# Shaping a nanobody against the ACT domain protein ACR

Our target is ACR, an ACT domain-containing protein from commelinid plants.

Target sequence: MISLPNIVDVDIATHIEIHDDGPERSLLLVETADRPGLLIDLVKIISDNSVTVQSGEFDTEGLLAKAKFHVSYRGKPLIKSLKDVIVNSLRYYLRRPTTEDASF

Starting nanobody: QVQLVESGGGLVQAGGTLKLSCAASGSLSSMYLIAWYRQAPGKQRELVASIVDNVVKSYADSVKGRFTISKDNAENTLYLRMNSLKPEDTAVYYCKAEDRGVDGDYDYWGQGTQVTVSS

The two are predicted to dock like this:
């Protein structure tokens, strides 16, 4: 038997919300297991999608990390399709464990 | 190759204030996090505060409300203003950069500056 056991999907430990926060931005909330390089990698993923991080805070509570980002695209809240791209990109990144045992 | 040099440590009475500086030399990419860590004798190194893009900040619970991280892009210098210092803040304070460039991911550490808070 060569099938690998499924790694538990980080969706159980990960919560991502994004919704508009006034006429010029959206609020992105990420709660997930803390890991080395998490904060810089979250910001890089957002920025790589041409989304501006206007401000944010990042806190840890035990083994969990909680991040709040005020984000915009060209000075406006993110439209639904871009919200979906950001959430999916973050979930894909967060599925990977902190070790070399990557999920498939 | 980035070099980080900390300064501003010293001996201070409890309740006092210090301002640490971290001067970066070399070429960081456009996407990097820079942070202060500390290590007390016999303890593990712990994150104190970090900043990304001058707009996303993080603080350890033990220093929230007392310490302020900031960065001067013109001087390429990271600061930690430490108010209301306590003896338990005594440690070597290290500056760290986490760089995410096209050539790869790199971490850089300074050599540390001693902070001693006496009662």
């Amino acid at each position: 038997m060569i099938s690998l056991p499924n790694i538990v999907d980080v969706d159980i430990a990960t919560h991502i919300e994004i919704h508009d926060d006034g006429p010029e931005r959206s609020l992105l909330l990420v709660e997930t297991a803390d890991r080395p390089g998490l904060l810089i990698d979250l910001v890089k993923i957002i920025s790589d999608n041409s989304v501006t991080v206007q401000s944010g805070e990042f806190d840890t509570e035990g083994l969990l990390a909680k991040a709040k980002f005020h984000v915009s695209y060209r000075g406006k809240p993110l439209i639904k399709s871009l919200k979906d791209v950001i959430v999916n990109s973050l979930r894909y990144y967060l599925r990977r464990p902190t070790t070399e045992d990557a999920s498939f | 190759q980035v070099q980080l040099v900390e300064s501003g440590g010293g001996l201070v009475q409890a309740g006092g204030t210090l301002k640490l500086s971290c001067a970066a030399s070399g070429s960081l990419s456009s996407m990097y996090l820079i942070a202060w860590y500390r290590q007390a004798p016999g303890k593990q190194r712990e994150l104190v505060a970090s900043i990304v893009d001058n707009v996303v900040k993080s603080y350890a619970d033990s220093v929230k409300g007392r310490f302020t991280i900031s960065k001067d892009n013109a001087e390429n210098t990271l600061y930690l203003r430490m108010n209301s210092l306590k003896p338990e803040d005594t440690a070597v304070y290290y500056c760290k950069a986490e760089d995410r460039g096209v050539d790869g991911d790199y971490d850089y550490w300074g050599q540390g500056t001693q902070v001693t808070v006496s009662s």

All structures and outcomes here are computed predictions, not measurements. Numbering runs sequentially along each chain rather than following an antibody scheme.

The nanobody starts across a helix and a neighbouring strand of the target. Its CDR1 residues Met31 and Leu33 rest on the helix around target Ile40. CDR2 runs along the strand, making backbone hydrogen bonds to target Gly56 and Phe58, while CDR3's Arg100 forms a salt bridge with target Asp41.

Each step changes the baseline, the best design so far. Substituted residues always belong to the binder, and the partners they touch to the target.

## Step 1

Val55 lies along strand residues 53–56, Tyr59 grazes Phe58 and Asp59, and Arg100 pairs with Asp41. Is complex formation predicted to be favoured or disfavoured by V55I, Y59D and R100S?

Result: Strongly disfavoured. No reliable pose emerges. Serine cannot keep the salt bridge, which may contribute.

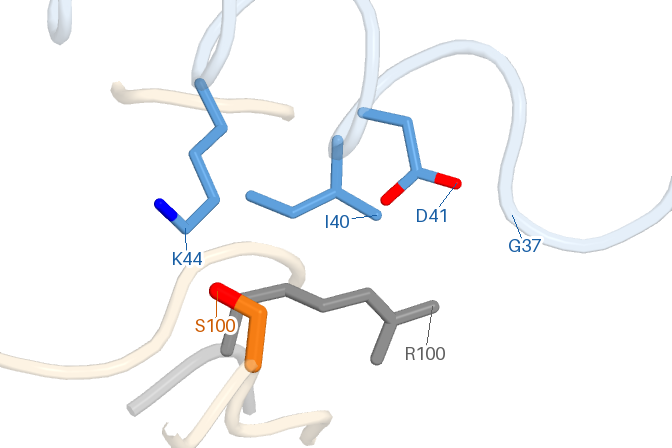
R100S on the baseline pose near Ile40, Asp41 and Lys44, with the old side chain gray, the new one orange and target residues blue. The close-ups each come from a single predicted structure, whose polar contacts are dashed; only those that persist from model to model count as bonds in the text.

## Step 2

Tyr32 in CDR1 and Glu98 in CDR3 skim Ile40, while Val55 bonds to Gly56 through its backbone. Is the Y32D, V55P, E98H variant a stronger or weaker predicted binder than the baseline?

Result: Much weaker, with no trustworthy placement. Proline lacks a backbone NH and could disturb the strand pairing.

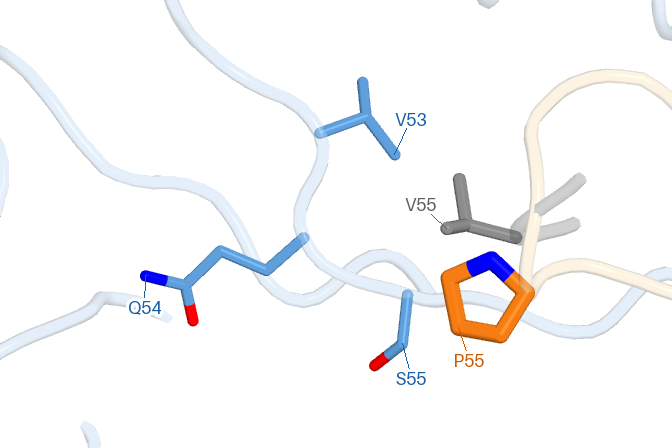
V55P on the baseline pose beside target Val53, Gln54 and Ser55.

## Step 3

Leu33 covers Leu39 and Ile40, Val55 meets the strand, and Tyr32 and Tyr59 make glancing contact. Would Y32N, L33M, V55T and Y59I be a gain or a loss for predicted binding?

Result: A large loss. The docking is too uncertain to reveal which substitution matters.

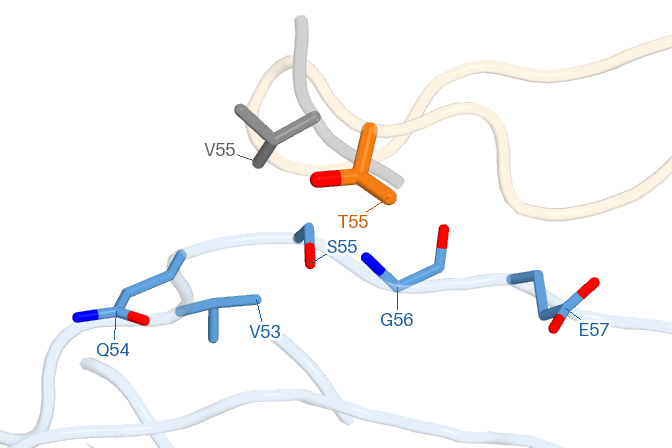
V55T on the baseline pose along target residues Val53 to Glu57.

## Step 4

Tyr32, Leu33 and Arg100 all reach Ile40. Do Y32D, L33A and R100F favour or disfavour the modelled complex?

Result: They disfavour it heavily, leaving no dependable pose. Alanine would cover less of the hydrophobic helix, and phenylalanine cannot form a salt bridge.

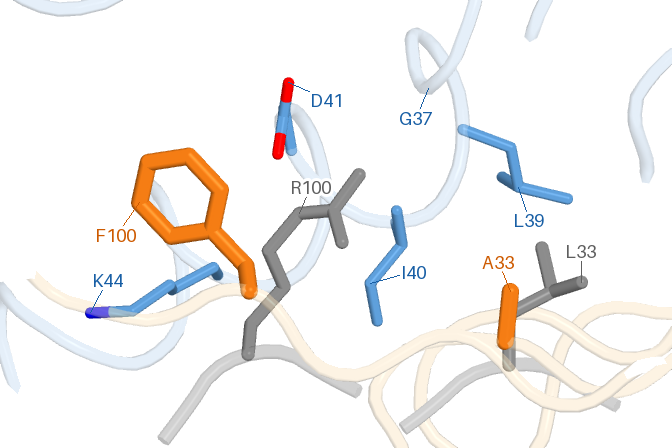
R100F and L33A on the baseline pose near target Leu39, Ile40 and Asp41.

## Step 5

Leu33 and Val56 both contact Leu39, whereas Tyr59 and Glu98 sit at the margins. Is the L33I, V56I, Y59K, E98D variant expected to bind more strongly or more weakly?

Result: Far more weakly. No convincing pose forms, so the contacts offer no explanation.

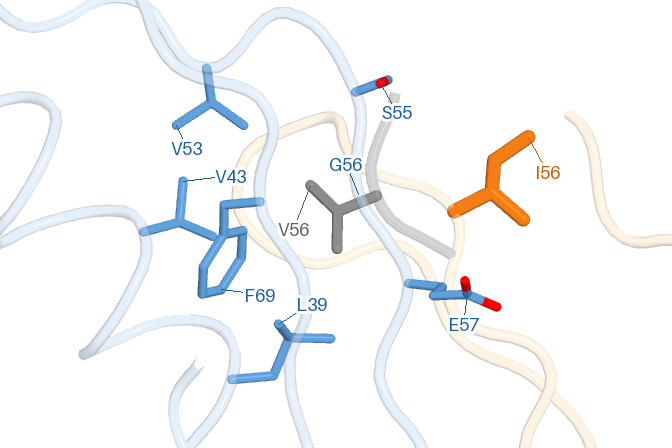
V56I on the baseline pose near target Leu39, Gly56 and Phe69.

## Step 6

Tyr32 and Glu98 brush Ile40, and Gly101 has no lasting partner. Would Y32F, E98Y and G101L be a predicted gain or loss?

Result: A large loss, without a settled pose. Extra bulk in CDR3 might alter the loop's shape, but this is conjecture.

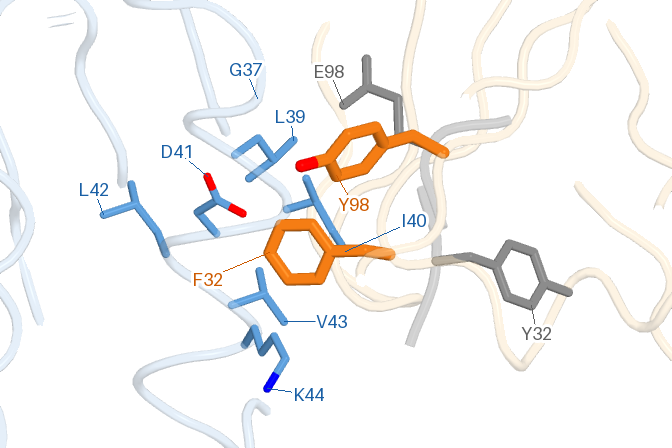
E98Y and Y32F on the baseline pose beside target Ile40 and Lys44.

## Step 7

Val56 sits against Leu39, Gly56 and Phe69, while Asp53 and Lys96 make no steady contact. Is the computed complex favoured or disfavoured by D53N, V56I and K96R?

Result: Favoured, and this becomes the baseline. Asn53 meets Val43, Ile56 adds contact with Glu57, and Arg96 hydrogen-bonds to the backbone of the target's terminal Phe104. The pose shifts: binder Met31 leaves the helix, and Tyr32 engages Ile40, Val43 and Lys44. A neutral residue beside Val43 and fuller packing may both help, though neither is isolated.

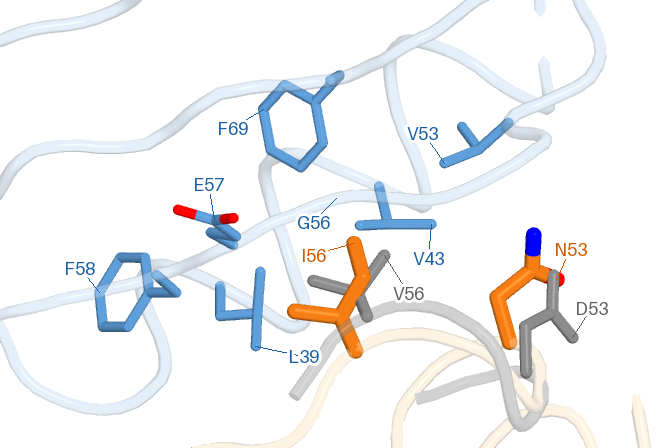
V56I and D53N near target Leu39, Val43, Glu57 and Phe69.

## Step 8

Tyr32, Leu33 and Val52 now cover the helix, and Ile56 spans Leu39 and Phe69. Is the Y32V, L33I, V52Y, I56T variant predicted to be stronger or weaker?

Result: Much weaker, with no credible docking. Tyrosine may crowd the helix, while threonine brings a hydroxyl into hydrophobic surroundings.

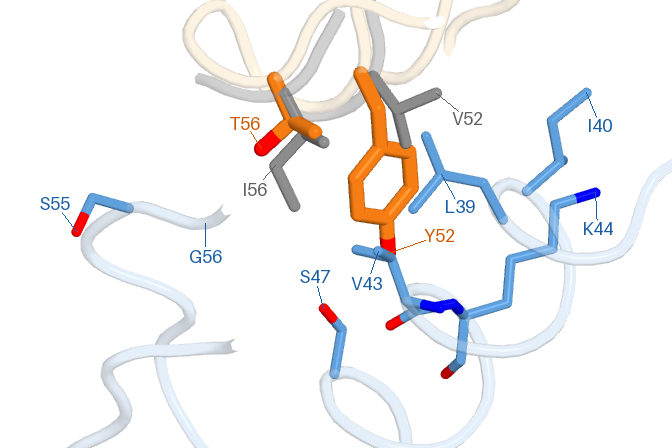
I56T and V52Y on the baseline pose near target Leu39, Ile40 and Val43.

## Step 9

Val55 touches Ser55, and Arg100 now lies along Lys44 and pairs with Asp48. Would V55I and R100Y be a gain or a loss for modelled binding?

Result: A large loss, and the pose is uncertain. Removing the positive partner of Asp48 is a plausible cause.

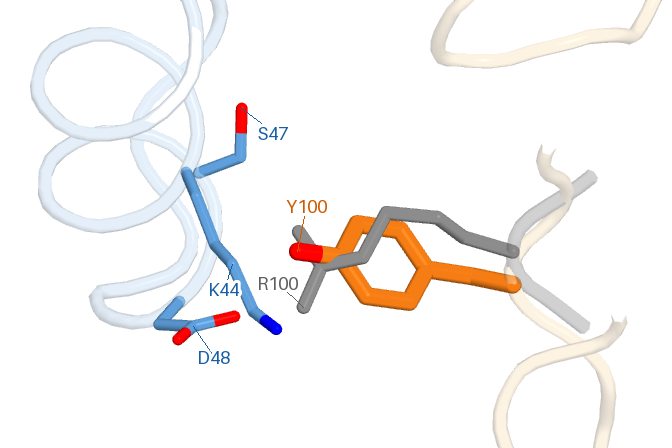
R100Y near target Lys44, Ser47 and Asp48.

## Step 10

Ser58 rests against Phe58, and Arg100 bridges to Asp48. Do S58K and R100W favour or disfavour predicted complex formation?

Result: They strongly disfavour it, and no firm pose appears. Tryptophan offers surface but no charge, and lysine may be too long beside the strand.

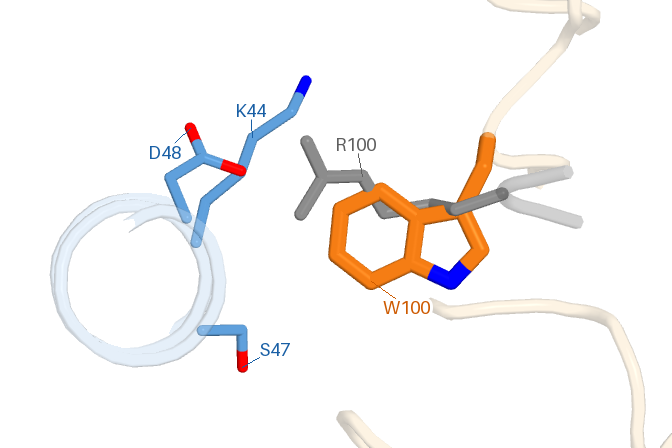
R100W beside target Lys44, Ser47 and Asp48.

## Step 11

Tyr32 and Asn53 share Val43, Val55 meets Ser55, and Arg100 holds Asp48. Is the Y32A, N53S, V55L, R100D variant a stronger or weaker computed binder?

Result: Far weaker, with no reliable placement. Smaller side chains could uncover Val43, and aspartate could repel Asp48.

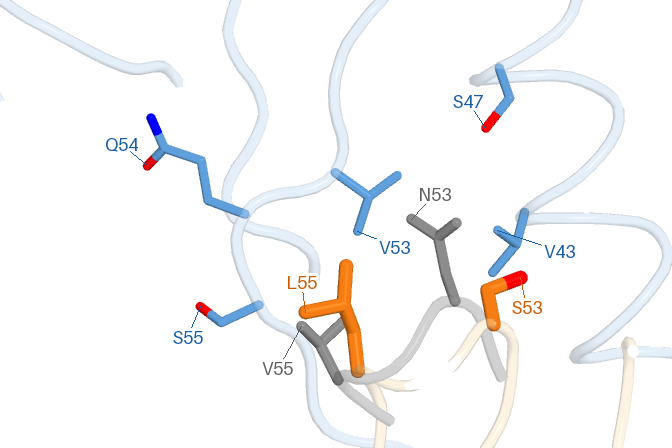
V55L and N53S near target Val43, Val53 and Ser55.

## Step 12

Ile56 contacts Leu39 and Phe69, and Arg96 bonds to Phe104. Would I56S and R96W be an expected gain or loss for binding?

Result: A large loss, lacking a dependable pose. Serine probably underfills the hydrophobic site, and tryptophan may not reach the Phe104 backbone.

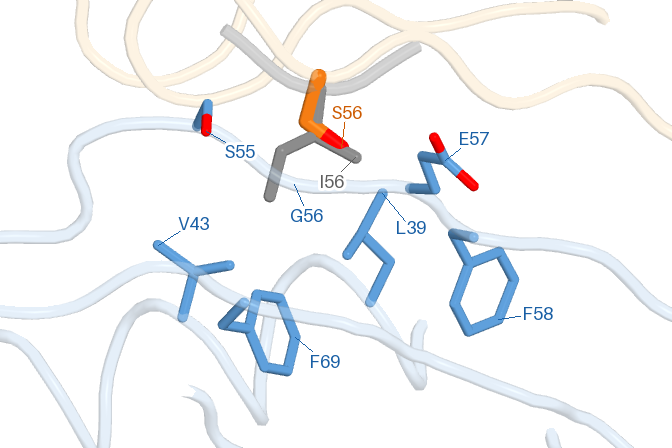
I56S on the baseline pose near target Leu39, Gly56 and Phe69.

## Step 13

Tyr32 lies on Val43 and Lys44 and hydrogen-bonds to the helix backbone, while Asp99 has no steady partner. Is the predicted complex favoured or disfavoured by Y32F and D99E?

Result: Favoured, so both are carried forward. Phe32 keeps the packing without the hydrogen bonds, suggesting the hydroxyl is dispensable. Glu99 makes no lasting contact, but binder Asp105 gains a salt bridge to Lys44. Y32F also appears in step 6, so context evidently matters.

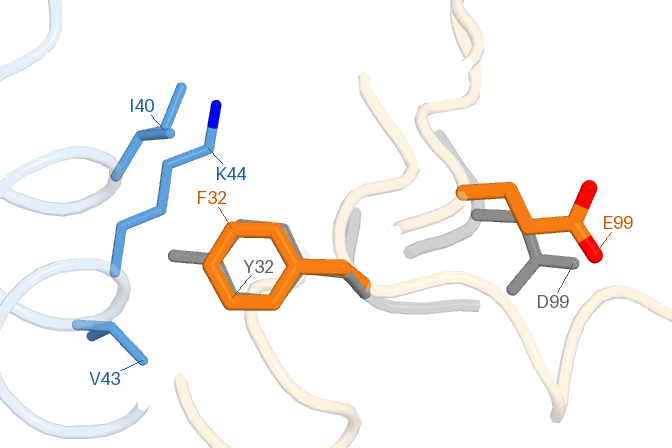
Y32F and D99E near target Ile40, Val43 and Lys44.

## Step 14

Phe32 covers Val43 and Lys44, Ile56 reaches Leu39 and Phe69, Arg96 holds Phe104, and Glu99 is unengaged. Is the F32I, I56V, R96K, E99D variant predicted to bind more strongly or more weakly?

Result: Much more weakly. Ile32 moves to Ile40, and Val56 keeps the same hydrophobic partners. Binder residues 96 and 37 both release Phe104, and binder Asp61 loses its bond to Thr60. These lost anchors may outweigh the contacts CDR2 gains.

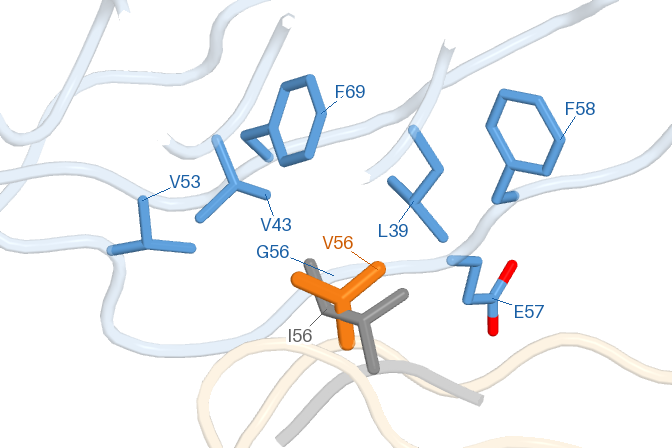
I56V near target Leu39, Gly56, Glu57 and Phe69.

## Step 15

Glu98 pairs with Lys44, Arg100 pairs with Asp48, Ile56 sits by Phe69, and Met31 is unengaged. Would M31F, I56V, E98L and R100I be a gain or a loss for predicted binding?

Result: A large loss. Phe31 finds no partner and Val56 keeps its neighbours, but both salt bridges disappear, as do the Phe104 contacts. Hydrophobic side chains seem ill-suited to this charged stretch of helix.

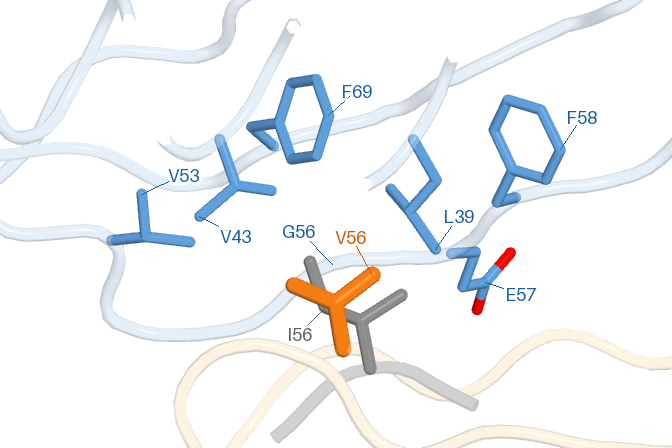
I56V beside target Leu39, Gly56 and Phe69.

## Step 16

Leu33 rests on Ile40, Ile56 on Leu39, and Glu98 and Asp105 both pair with Lys44. Do L33K, I56V, E98N and D105E favour or disfavour the modelled complex?

Result: They disfavour it sharply, and no convincing pose remains. A charge against hydrophobic Ile40 is one possible reason.

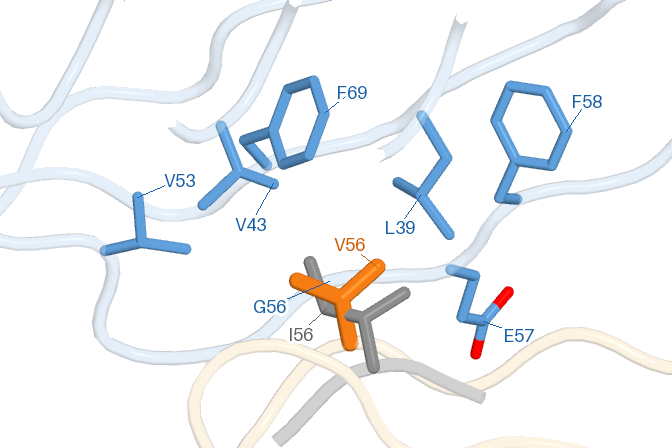
I56V among target Leu39, Val43 and Phe69.

## Step 17

Phe32 lies on the helix, Lys57 grazes Phe58, and Glu98 and Arg100 make their salt bridges. Is the F32L, K57R, E98L, R100I variant a stronger or weaker predicted binder?

Result: Far weaker. Leu32 meets Ile40 and Lys44, Arg57 has no steady contact, and Leu98 and Ile100 only skim the helix. As in step 15, the missing salt bridges are likely contributors.

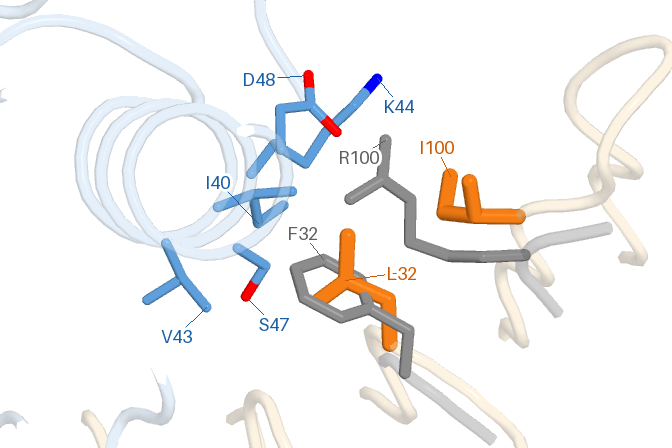
F32L and R100I near target Ile40, Lys44 and Asp48.

## Step 18

Phe32 covers Val43 and Lys44, Val55 touches Ser55, Glu98 pairs with Lys44, and Val102 is unengaged. Would F32I, V55D, E98Q and V102P be a computed gain or loss for binding?

Result: A gain, and all four are kept. Ile32 sits on Ile40 and Val43, Asp55 hydrogen-bonds to the Gly56 backbone, and Gln98 keeps hold of Lys44 through a hydrogen bond. Pro102 makes no steady contact, while binder Arg100 adds a bond to Ser47. The polar contacts may help, but no substitution earns the credit alone, and F32I also appears in step 14.

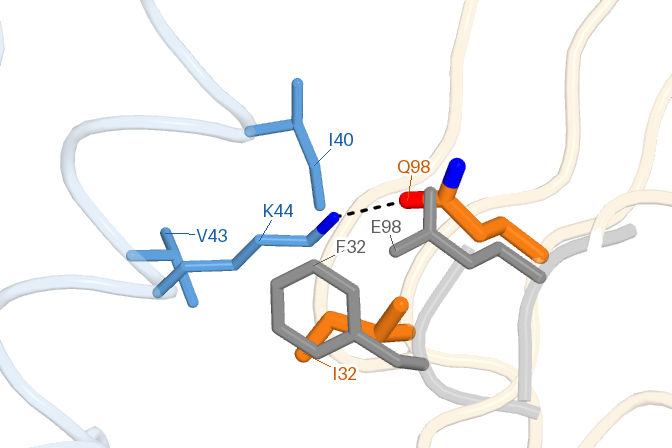
F32I and E98Q near target Ile40, Val43 and Lys44.

## What this target wants

The best design comes from step 18. It carries Y32I, D53N, V55D, V56I, K96R, E98Q, D99E and V102P, and is predicted to bind far better than the start, with a confidently modelled interface.

Final nanobody: QVQLVESGGGLVQAGGTLKLSCAASGSLSSMILIAWYRQAPGKQRELVASIVNNDIKSYADSVKGRFTISKDNAENTLYLRMNSLKPEDTAVYYCRAQERGPDGDYDYWGQGTQVTVSS

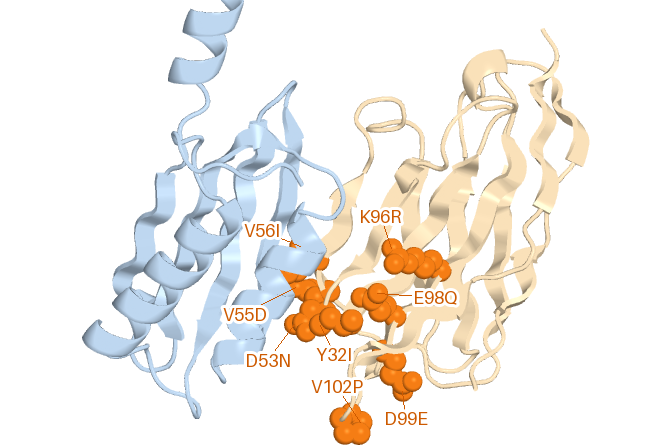
The whole final complex, with the target pale blue, the binder pale orange and side chains that differ from the start as orange spheres.

The predictions favour hydrophobic cover for target Leu39, Ile40, Val43 and Phe69, supplied by binder Ile32, Leu33, Val52 and Ile56. Along the strand, they favour hydrogen-bonding side chains: binder Asn53 and Asp55 reach the backbone of target Val53 and Gly56, and framework Asp61 and Lys64 hold target Thr60. Binder Ser58 stays small beside target Phe58.

The charged stretch of helix appears to want complementary partners, with binder Gln98 and Asp105 for target Lys44, and binder Arg100 for target Ser47 and Asp48.

The predictions argue against replacing binder Arg100 or Leu33, shrinking Ile56, or making position 98 hydrophobic. Every variant that does so fares far worse, though always alongside other substitutions, so these cautions remain inferences.